User: How does this antibody Fv sit on its target, a DUF2442 domain-containing protein from Clostridia?

Target: MIHMVPRPKEVKALEDYCLQVFFENGETKIYDMSALLEMPFYSKLKNKSLFNTVKVKDITLEWATGQDICPDELYNNSRSF

Starting design: VH: QVQLVQSGAEVKKPGSSVKVSCKASGGTFSDLVISWVRQAPGQGLEWMGWIIAIDGKTNYAQKFQGRVIITADESSNTAYMELNSLKSEDTAVYYCAKDRTVRTVDGGLFYLWYFDIWGQGTMVTVSS VL: DIVLTQTPLSLPVSLGDQASISCRSSQSALDSFGRLNLHWYLQKPGQSPKLLIYKVFLLASGVPDRFSGSGSGTDFTLKISRVEAEDLGVYFCSQVNDNNLITFGAGTKLELK

Backbone model:
Amino acid sequence: MIHMVPRPKEVKALEDYCLQVFFENGETKIYDMSALLEMPFYSKLKNKSLFNTVKVKDITLEWATGQDICPDELYNNSRSF
Amino acid sequence: QVQLVQSGAEVKKPGSSVKVSCKASGGTFSDLVISWVRQAPGQGLEWMGWIIAIDGKTNYAQKFQGRVIITADESSNTAYMELNSLKSEDTAVYYCAKDRTVRTVDGGLFYLWYFDIWGQGTMVTVSS
Amino acid sequence: DIVLTQTPLSLPVSLGDQASISCRSSQSALDSFGRLNLHWYLQKPGQSPKLLIYKVFLLASGVPDRFSGSGSGTDFTLKISRVEAEDLGVYFCSQVNDNNLITFGAGTKLELK
């Protein structure tokens, strides 16, 4: 509850399982999804067609197959470029 | 696909300098980051430094700081590595290698720092 | 700076054996920006190194699925389920630090008994 991270407003899938995320605070950051792909919950997203279905939903991102990502994970582990 | 072709083998005397070229083809040169990695006979790989072609920014391993100069020439699509004050210990094969980059939607580049394309290597022999 | 320790330095095998190569790092492969920054290269005799595995476990293009990478934190492993003749050579791990400086391990030579 102490932390309020910025919310995503737009996302674009890039090569090498990277996401370009546009945050409501005006920041644009790159999130590298690769670490999550080892987990069974996310492993389907190695398929690029499924990976590319990512969209902003509410306070985070969601894929067409139902995966989402923790908002804190997304913001705190993405990198300005 | 990007290809990297290096200049030919060189034999040098101690105290002299060598300048090895690395010509890129098959892509956009300004998008490239080129590292130089050397391998002494029978030894492992030793990273020397990299250059970001678009702005000429470099970074060098501490061991080579002050002796190595890495440059890039967009007009010829060529990166160069110059090693000064050569010693017999500098006898090695010198490789150039391309960093994997990802283009962002606004036309920028994101660098991943692993080498997906390697040149064929240039043998530099420093004879005592 | 990062220190990468590969074991063993030499791994004699027969064709068809399983092979396992270790790389231990002084720093986590998940950097302060969330990137997996440990990679594997194979240098076959007389050739330039080639990318084999990137981001700990992702196979480079054209790499057969008998290769796998695994690990977390500071301990990483490359495995070959059944060694073939084209797999012989020297395997190097690499890692990049937060200042974009690259380190290679000393290498593991995979060779026939």

Reply: Numbering is sequential along each chain, and residues without a VH or VL label are the target's. CDR-H3 lies across the target's strands, with VH Arg100 forming salt bridges to Glu15 and Asp16. CDR-L1 and CDR-L2 meet the helix around Ser34 and the loops bearing Tyr17 and Arg79. All structures and changes in binding here are predictions, not measurements.

User: What does VL N99D do?

Reply: VL Asn99, in CDR-L3, has no lasting contact with the target. The mutant ranks about the same and is set aside. Aspartate finds no partner either, which probably explains why.

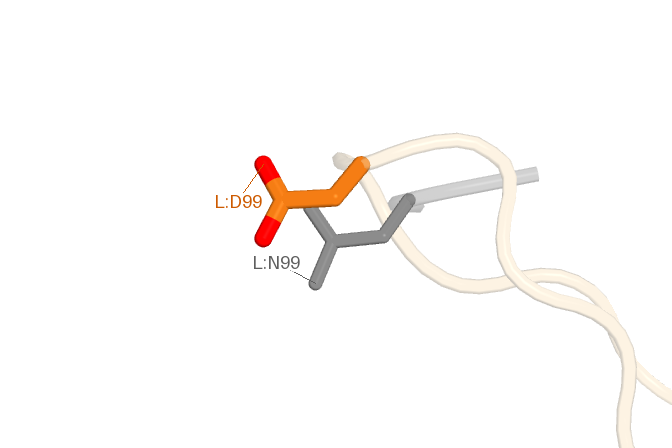
VL N99D, with the old side chain gray and the new one orange; target residues, blue in close-ups, are too distant to appear. Each close-up shows one of several predicted models, with close polar atoms joined by dashes; the text follows the consensus of the predictions, so the two can differ.

User: And VH Y114R?

Reply: VH Tyr114, in CDR-H3, hydrogen-bonds to Asp16. This swap underperforms in silico, and the model cannot place the antibody reliably. Arginine could pair with aspartate, so the tyrosine's shape may matter more than added charge.

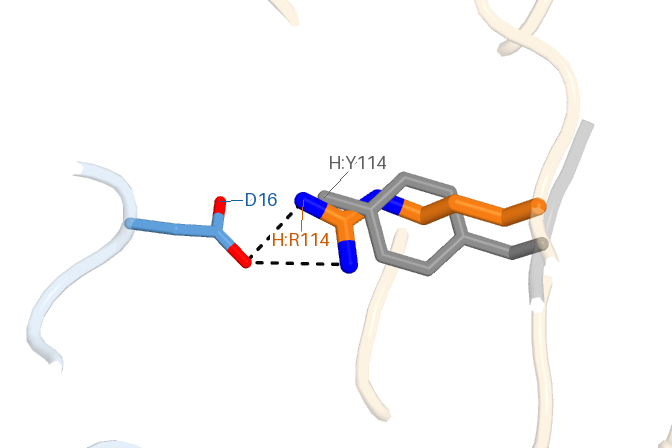
VH Y114R beside target Asp16.

User: What about VL Y54F?

Reply: Framework residue VL Tyr54 only grazes Asp16. The ranking hardly moves, so the starting design stays. Phenylalanine grazes it too, suggesting the hydroxyl adds little. Elsewhere, VL Phe33 gains Asn77 and Ser78, while VL Leu36 loses Ser34.

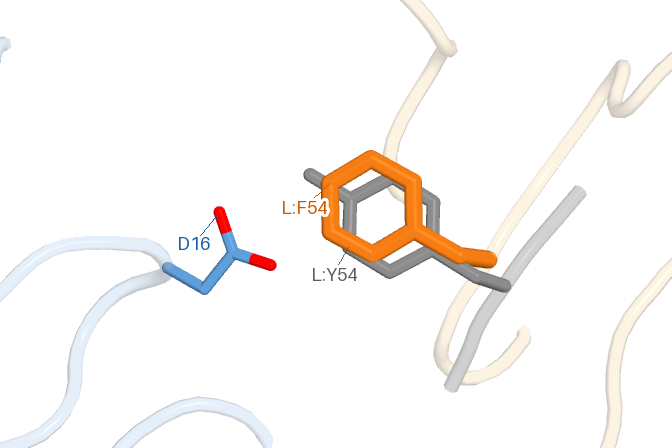
VL Y54F near target Asp16.

User: How about VH V105Y with VL K55H?

Reply: VH Val105, in CDR-H3, rests against Lys12 and Phe22 and makes a backbone hydrogen bond to Gln20. VL Lys55, in CDR-L2, forms a salt bridge with Asp32 and hydrogen-bonds to Ser34 and the Asp16 backbone. The mutant is less likely to bind, by the model, and its pose is uncertain. Crowding by tyrosine or loss of the lysine's charge could each be responsible.

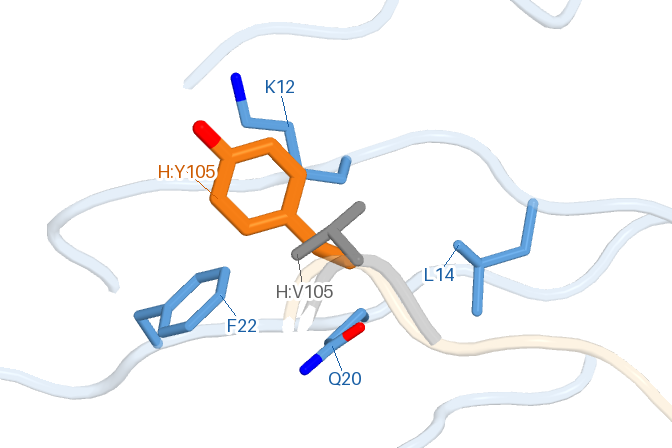
VH V105Y among target Lys12, Leu14, Gln20 and Phe22.

User: And VH L112R with VL L58S?

Reply: VH Leu112, in CDR-H3, touches Asp16, and VL Leu58, in CDR-L2, touches Tyr17. The pair ranks lower, with no dependable structure. Polar replacements may spoil the packing around this target loop, though neither swap can be singled out.

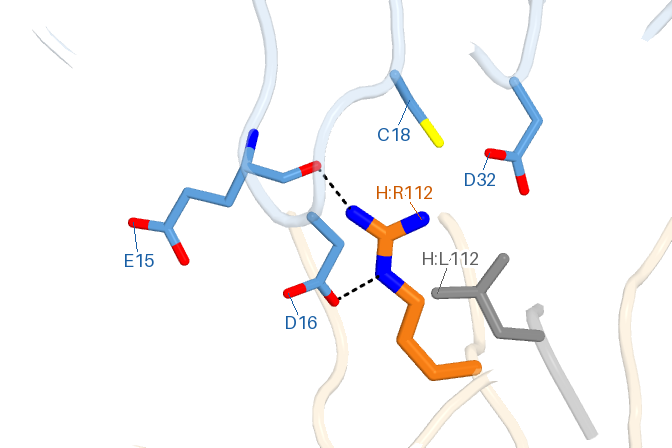
VH L112R with target Glu15, Asp16, Cys18 and Asp32.

User: What happens with VL N100W?

Reply: VL Asn100, in CDR-L3, has no consistent target partner. The swap is predicted to diminish binding and leaves the antibody's placement unclear. The contacts do not explain why.

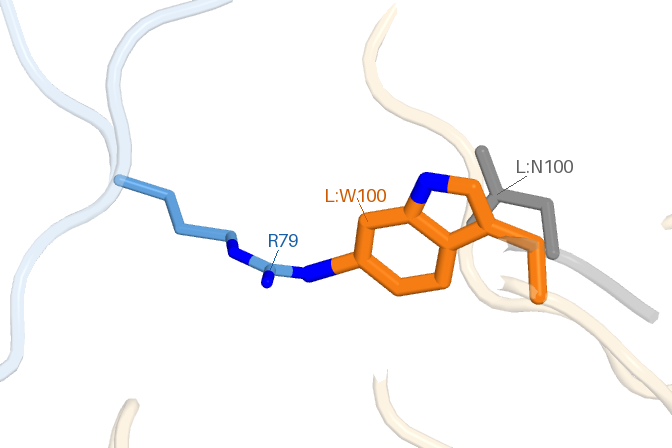
VL N100W near target Arg79.

User: What about VH L109V with VH F110Y?

Reply: In CDR-H3, VH Leu109 makes no stable target contact, while VH Phe110 lies against Cys18, Ile30 and Arg79. This mutant ranks about level and is not kept. Tyrosine retains Cys18 and Ile30, so the patch seems to accept either ring. It loses Arg79, which pairs with VL Asp31, and VL Phe33 gains Asn77. VH Val109 stays uninvolved.

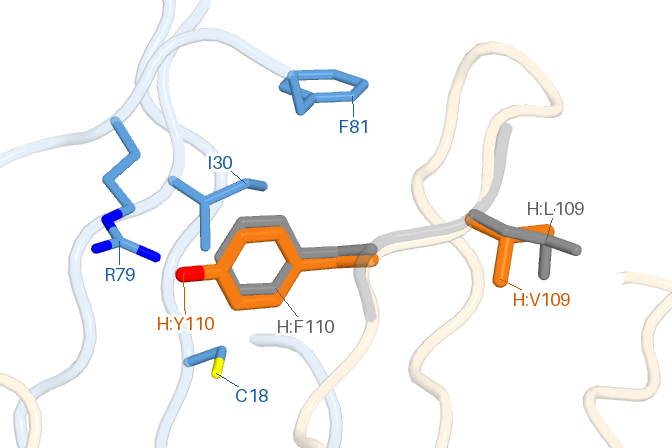
VH F110Y and VH L109V with target Cys18, Ile30, Arg79 and Phe81.

User: And VL L36I?

Reply: VL Leu36, in CDR-L1, sits against Ser34 and Ala35. Predicted binding is essentially unchanged, so leucine stays. Isoleucine touches the same residues, as might be expected of so similar a side chain.

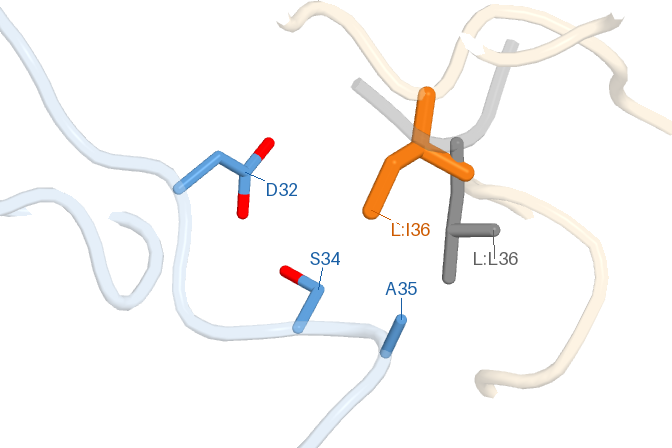
VL L36I beside target Asp32, Ser34 and Ala35.

User: What does VL R35I do?

Reply: VL Arg35, in CDR-L1, holds its positive charge close to that of Arg79. The mutant outperforms the start in silico and becomes the best design so far. Isoleucine leans on Asp32, VL Asp31 forms a salt bridge with Arg79, and VL Phe33 gains Asn77 and Ser78. Relief of the repulsion probably outweighs the losses: VL Leu36 leaves Ser34 and Ala35, and VL Lys55 releases the Asp16 backbone.

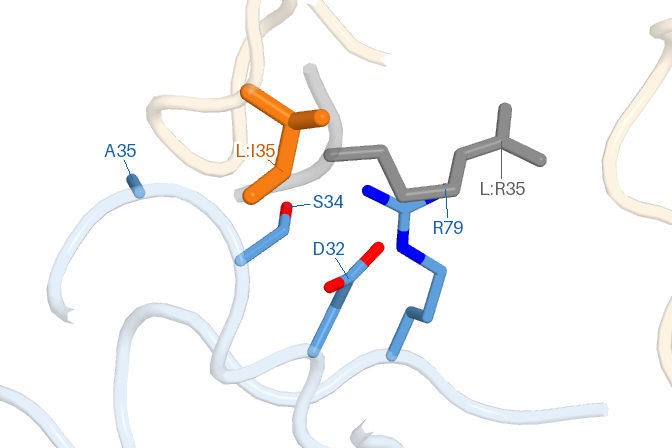
VL R35I with target Asp32, Ser34, Ala35 and Arg79.

User: What if VL F57W is added?

Reply: VL Phe57, in CDR-L2, touches Glu38. The mutant ranks alongside the best design so far and is not carried forward. Tryptophan keeps that contact and hydrogen-bonds to the Ser34 backbone, apparently too little to matter alone.

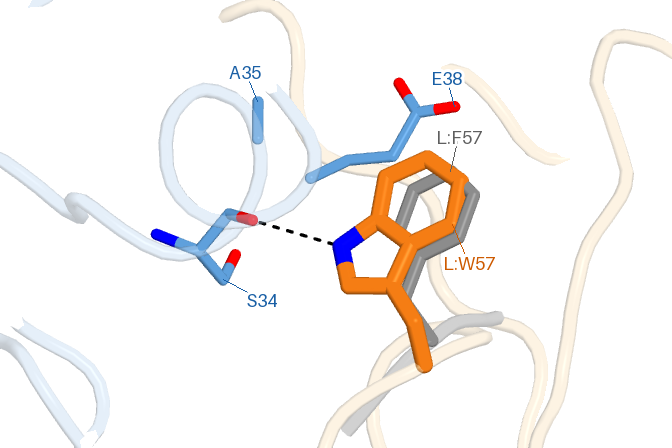
VL F57W beside target Ser34, Ala35 and Glu38.

User: And VL F33Y with VL K55S?

Reply: VL Phe33, in CDR-L1, covers Asn77, Ser78 and Arg79, while VL Lys55 pairs with Asp32 and touches Ser34. This mutant ranks far worse, and no trustworthy pose emerges. Serine cannot form the salt bridge, a plausible cause, but the tyrosine may also contribute.

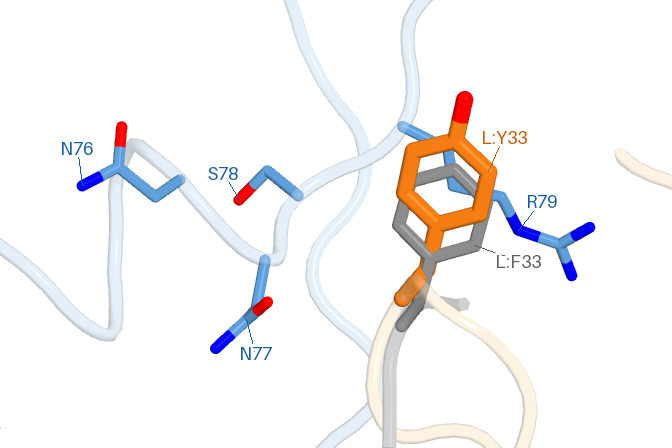
VL F33Y with target Asn76, Asn77, Ser78 and Arg79.

User: What about VL F33N alone?

Reply: This replaces the same ring over Asn77, Ser78 and Arg79, and the mutant underperforms in silico. Asparagine reaches only Arg79. The VL Asp31 salt bridge disappears, VL Ile35 leaves Asp32, and VL Leu58 loses a contact with Ser34. VL Lys55 regains hydrogen bonds and VL Leu36 recovers Ala35, but these seemingly cannot make up for the ring's broad surface.

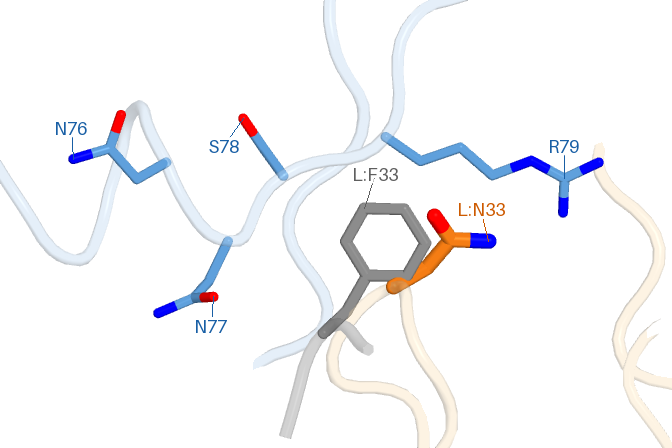
VL F33N with target Asn76, Asn77, Ser78 and Arg79.

User: How about VH D106Y with VH F110L?

Reply: VH Asp106, in CDR-H3, brushes Gln20 and Phe81, and VH Phe110 contacts Cys18, Ile30 and Arg79. The ranking holds steady, and neither swap is kept. Tyrosine meets Phe22, leucine trades Arg79 for Phe81, and the VL Asp31 salt bridge is lost. Gains and losses may cancel.

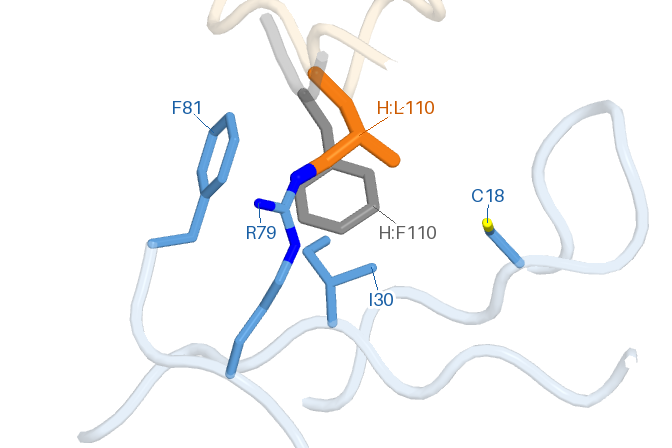
VH F110L among target Cys18, Ile30, Arg79 and Phe81.

User: And VH F110Y with VL F57W?

Reply: VH Phe110 lies on Cys18, Ile30 and Arg79, and VL Phe57 on Glu38. Together the swaps are predicted to boost binding, making this the best design so far. Both retain those contacts. Tyrosine adds a hydrogen bond to Arg79, while tryptophan bonds to the Ser34 backbone and presses against Ser34 and Ala35. VL Tyr54 also settles against Asp16, and VL Lys55 against Asp32. Each swap appears earlier in a neutral mutant, so small gains may be adding up.

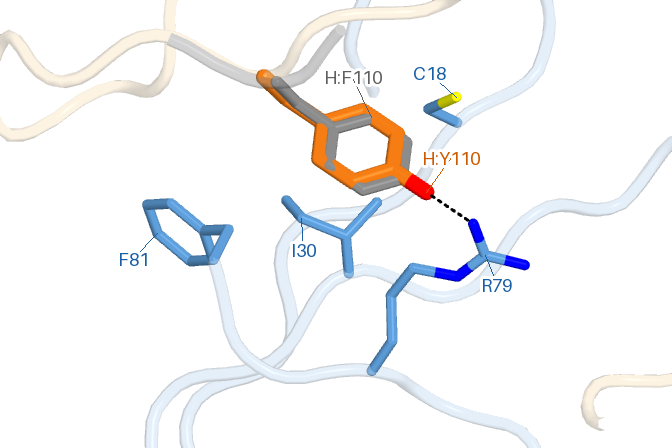
VH F110Y among target Cys18, Ile30, Arg79 and Phe81.

User: What does VL Y54F do on this background?

Reply: VL Tyr54 now rests against Asp16. The mutant ranks higher and is carried forward. Phenylalanine touches both Asp16 and Tyr17, and VL Leu58 reaches Lys46. Since the same swap is neutral in the starting design, the intervening swaps probably let a ring without its hydroxyl fit more closely.

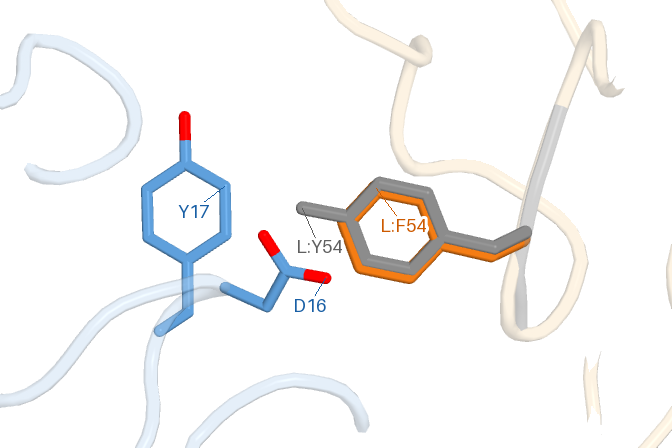
VL Y54F beside target Asp16 and Tyr17.

User: Which design is best overall, and what does this target want?

Reply: The best carries VH F110Y with VL R35I, Y54F and F57W. It ranks far better than the start, and its interface is confidently predicted.

Final design: VH: QVQLVQSGAEVKKPGSSVKVSCKASGGTFSDLVISWVRQAPGQGLEWMGWIIAIDGKTNYAQKFQGRVIITADESSNTAYMELNSLKSEDTAVYYCAKDRTVRTVDGGLYYLWYFDIWGQGTMVTVSS VL: DIVLTQTPLSLPVSLGDQASISCRSSQSALDSFGILNLHWYLQKPGQSPKLLIFKVWLLASGVPDRFSGSGSGTDFTLKISRVEAEDLGVYFCSQVNDNNLITFGAGTKLELK

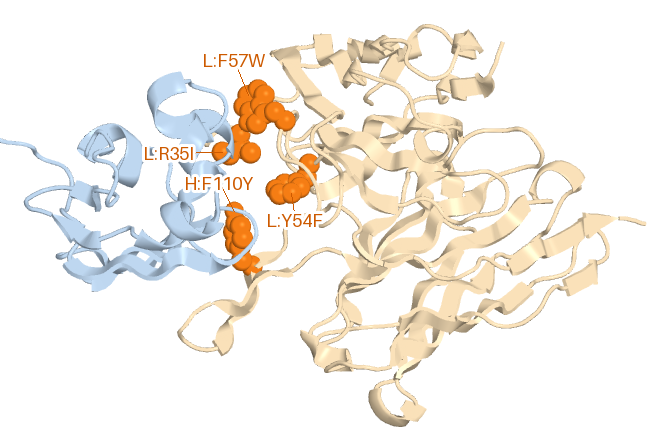
The final complex, with the target pale blue, the binder pale orange and the changed side chains as orange spheres.

The predictions favor complementary partners for the target's acidic residues: positive VH Arg100 for Glu15 and Asp16, hydrogen-bonding VH Tyr114 for Asp16, and positive VL Lys55 for Asp32. Near Arg79 they favor acidic VL Asp31, an uncharged residue at VL 35 and an aromatic ring at VL 33.

Packing supplies the rest. Compact VH Val102, VH Thr104 and VH Val105 lie along the strands, and VH 110 covers Cys18 and Ile30 with a ring or leucine. VH Leu112, VL Leu58 and VL Phe54 offer nonpolar surfaces to Asp16 and Tyr17, while VL Trp57, favored together with VH Tyr110, spans the helix from Ser34 to Glu38.

By the model, avoid positive charge beside Arg79, a small polar residue at VL 33, arginine at VH 114 and tryptophan at VL 100. Replacing VL Lys55, VH Val105, VH Leu112 or VL Leu58 also looks risky, although that evidence comes only from paired swaps.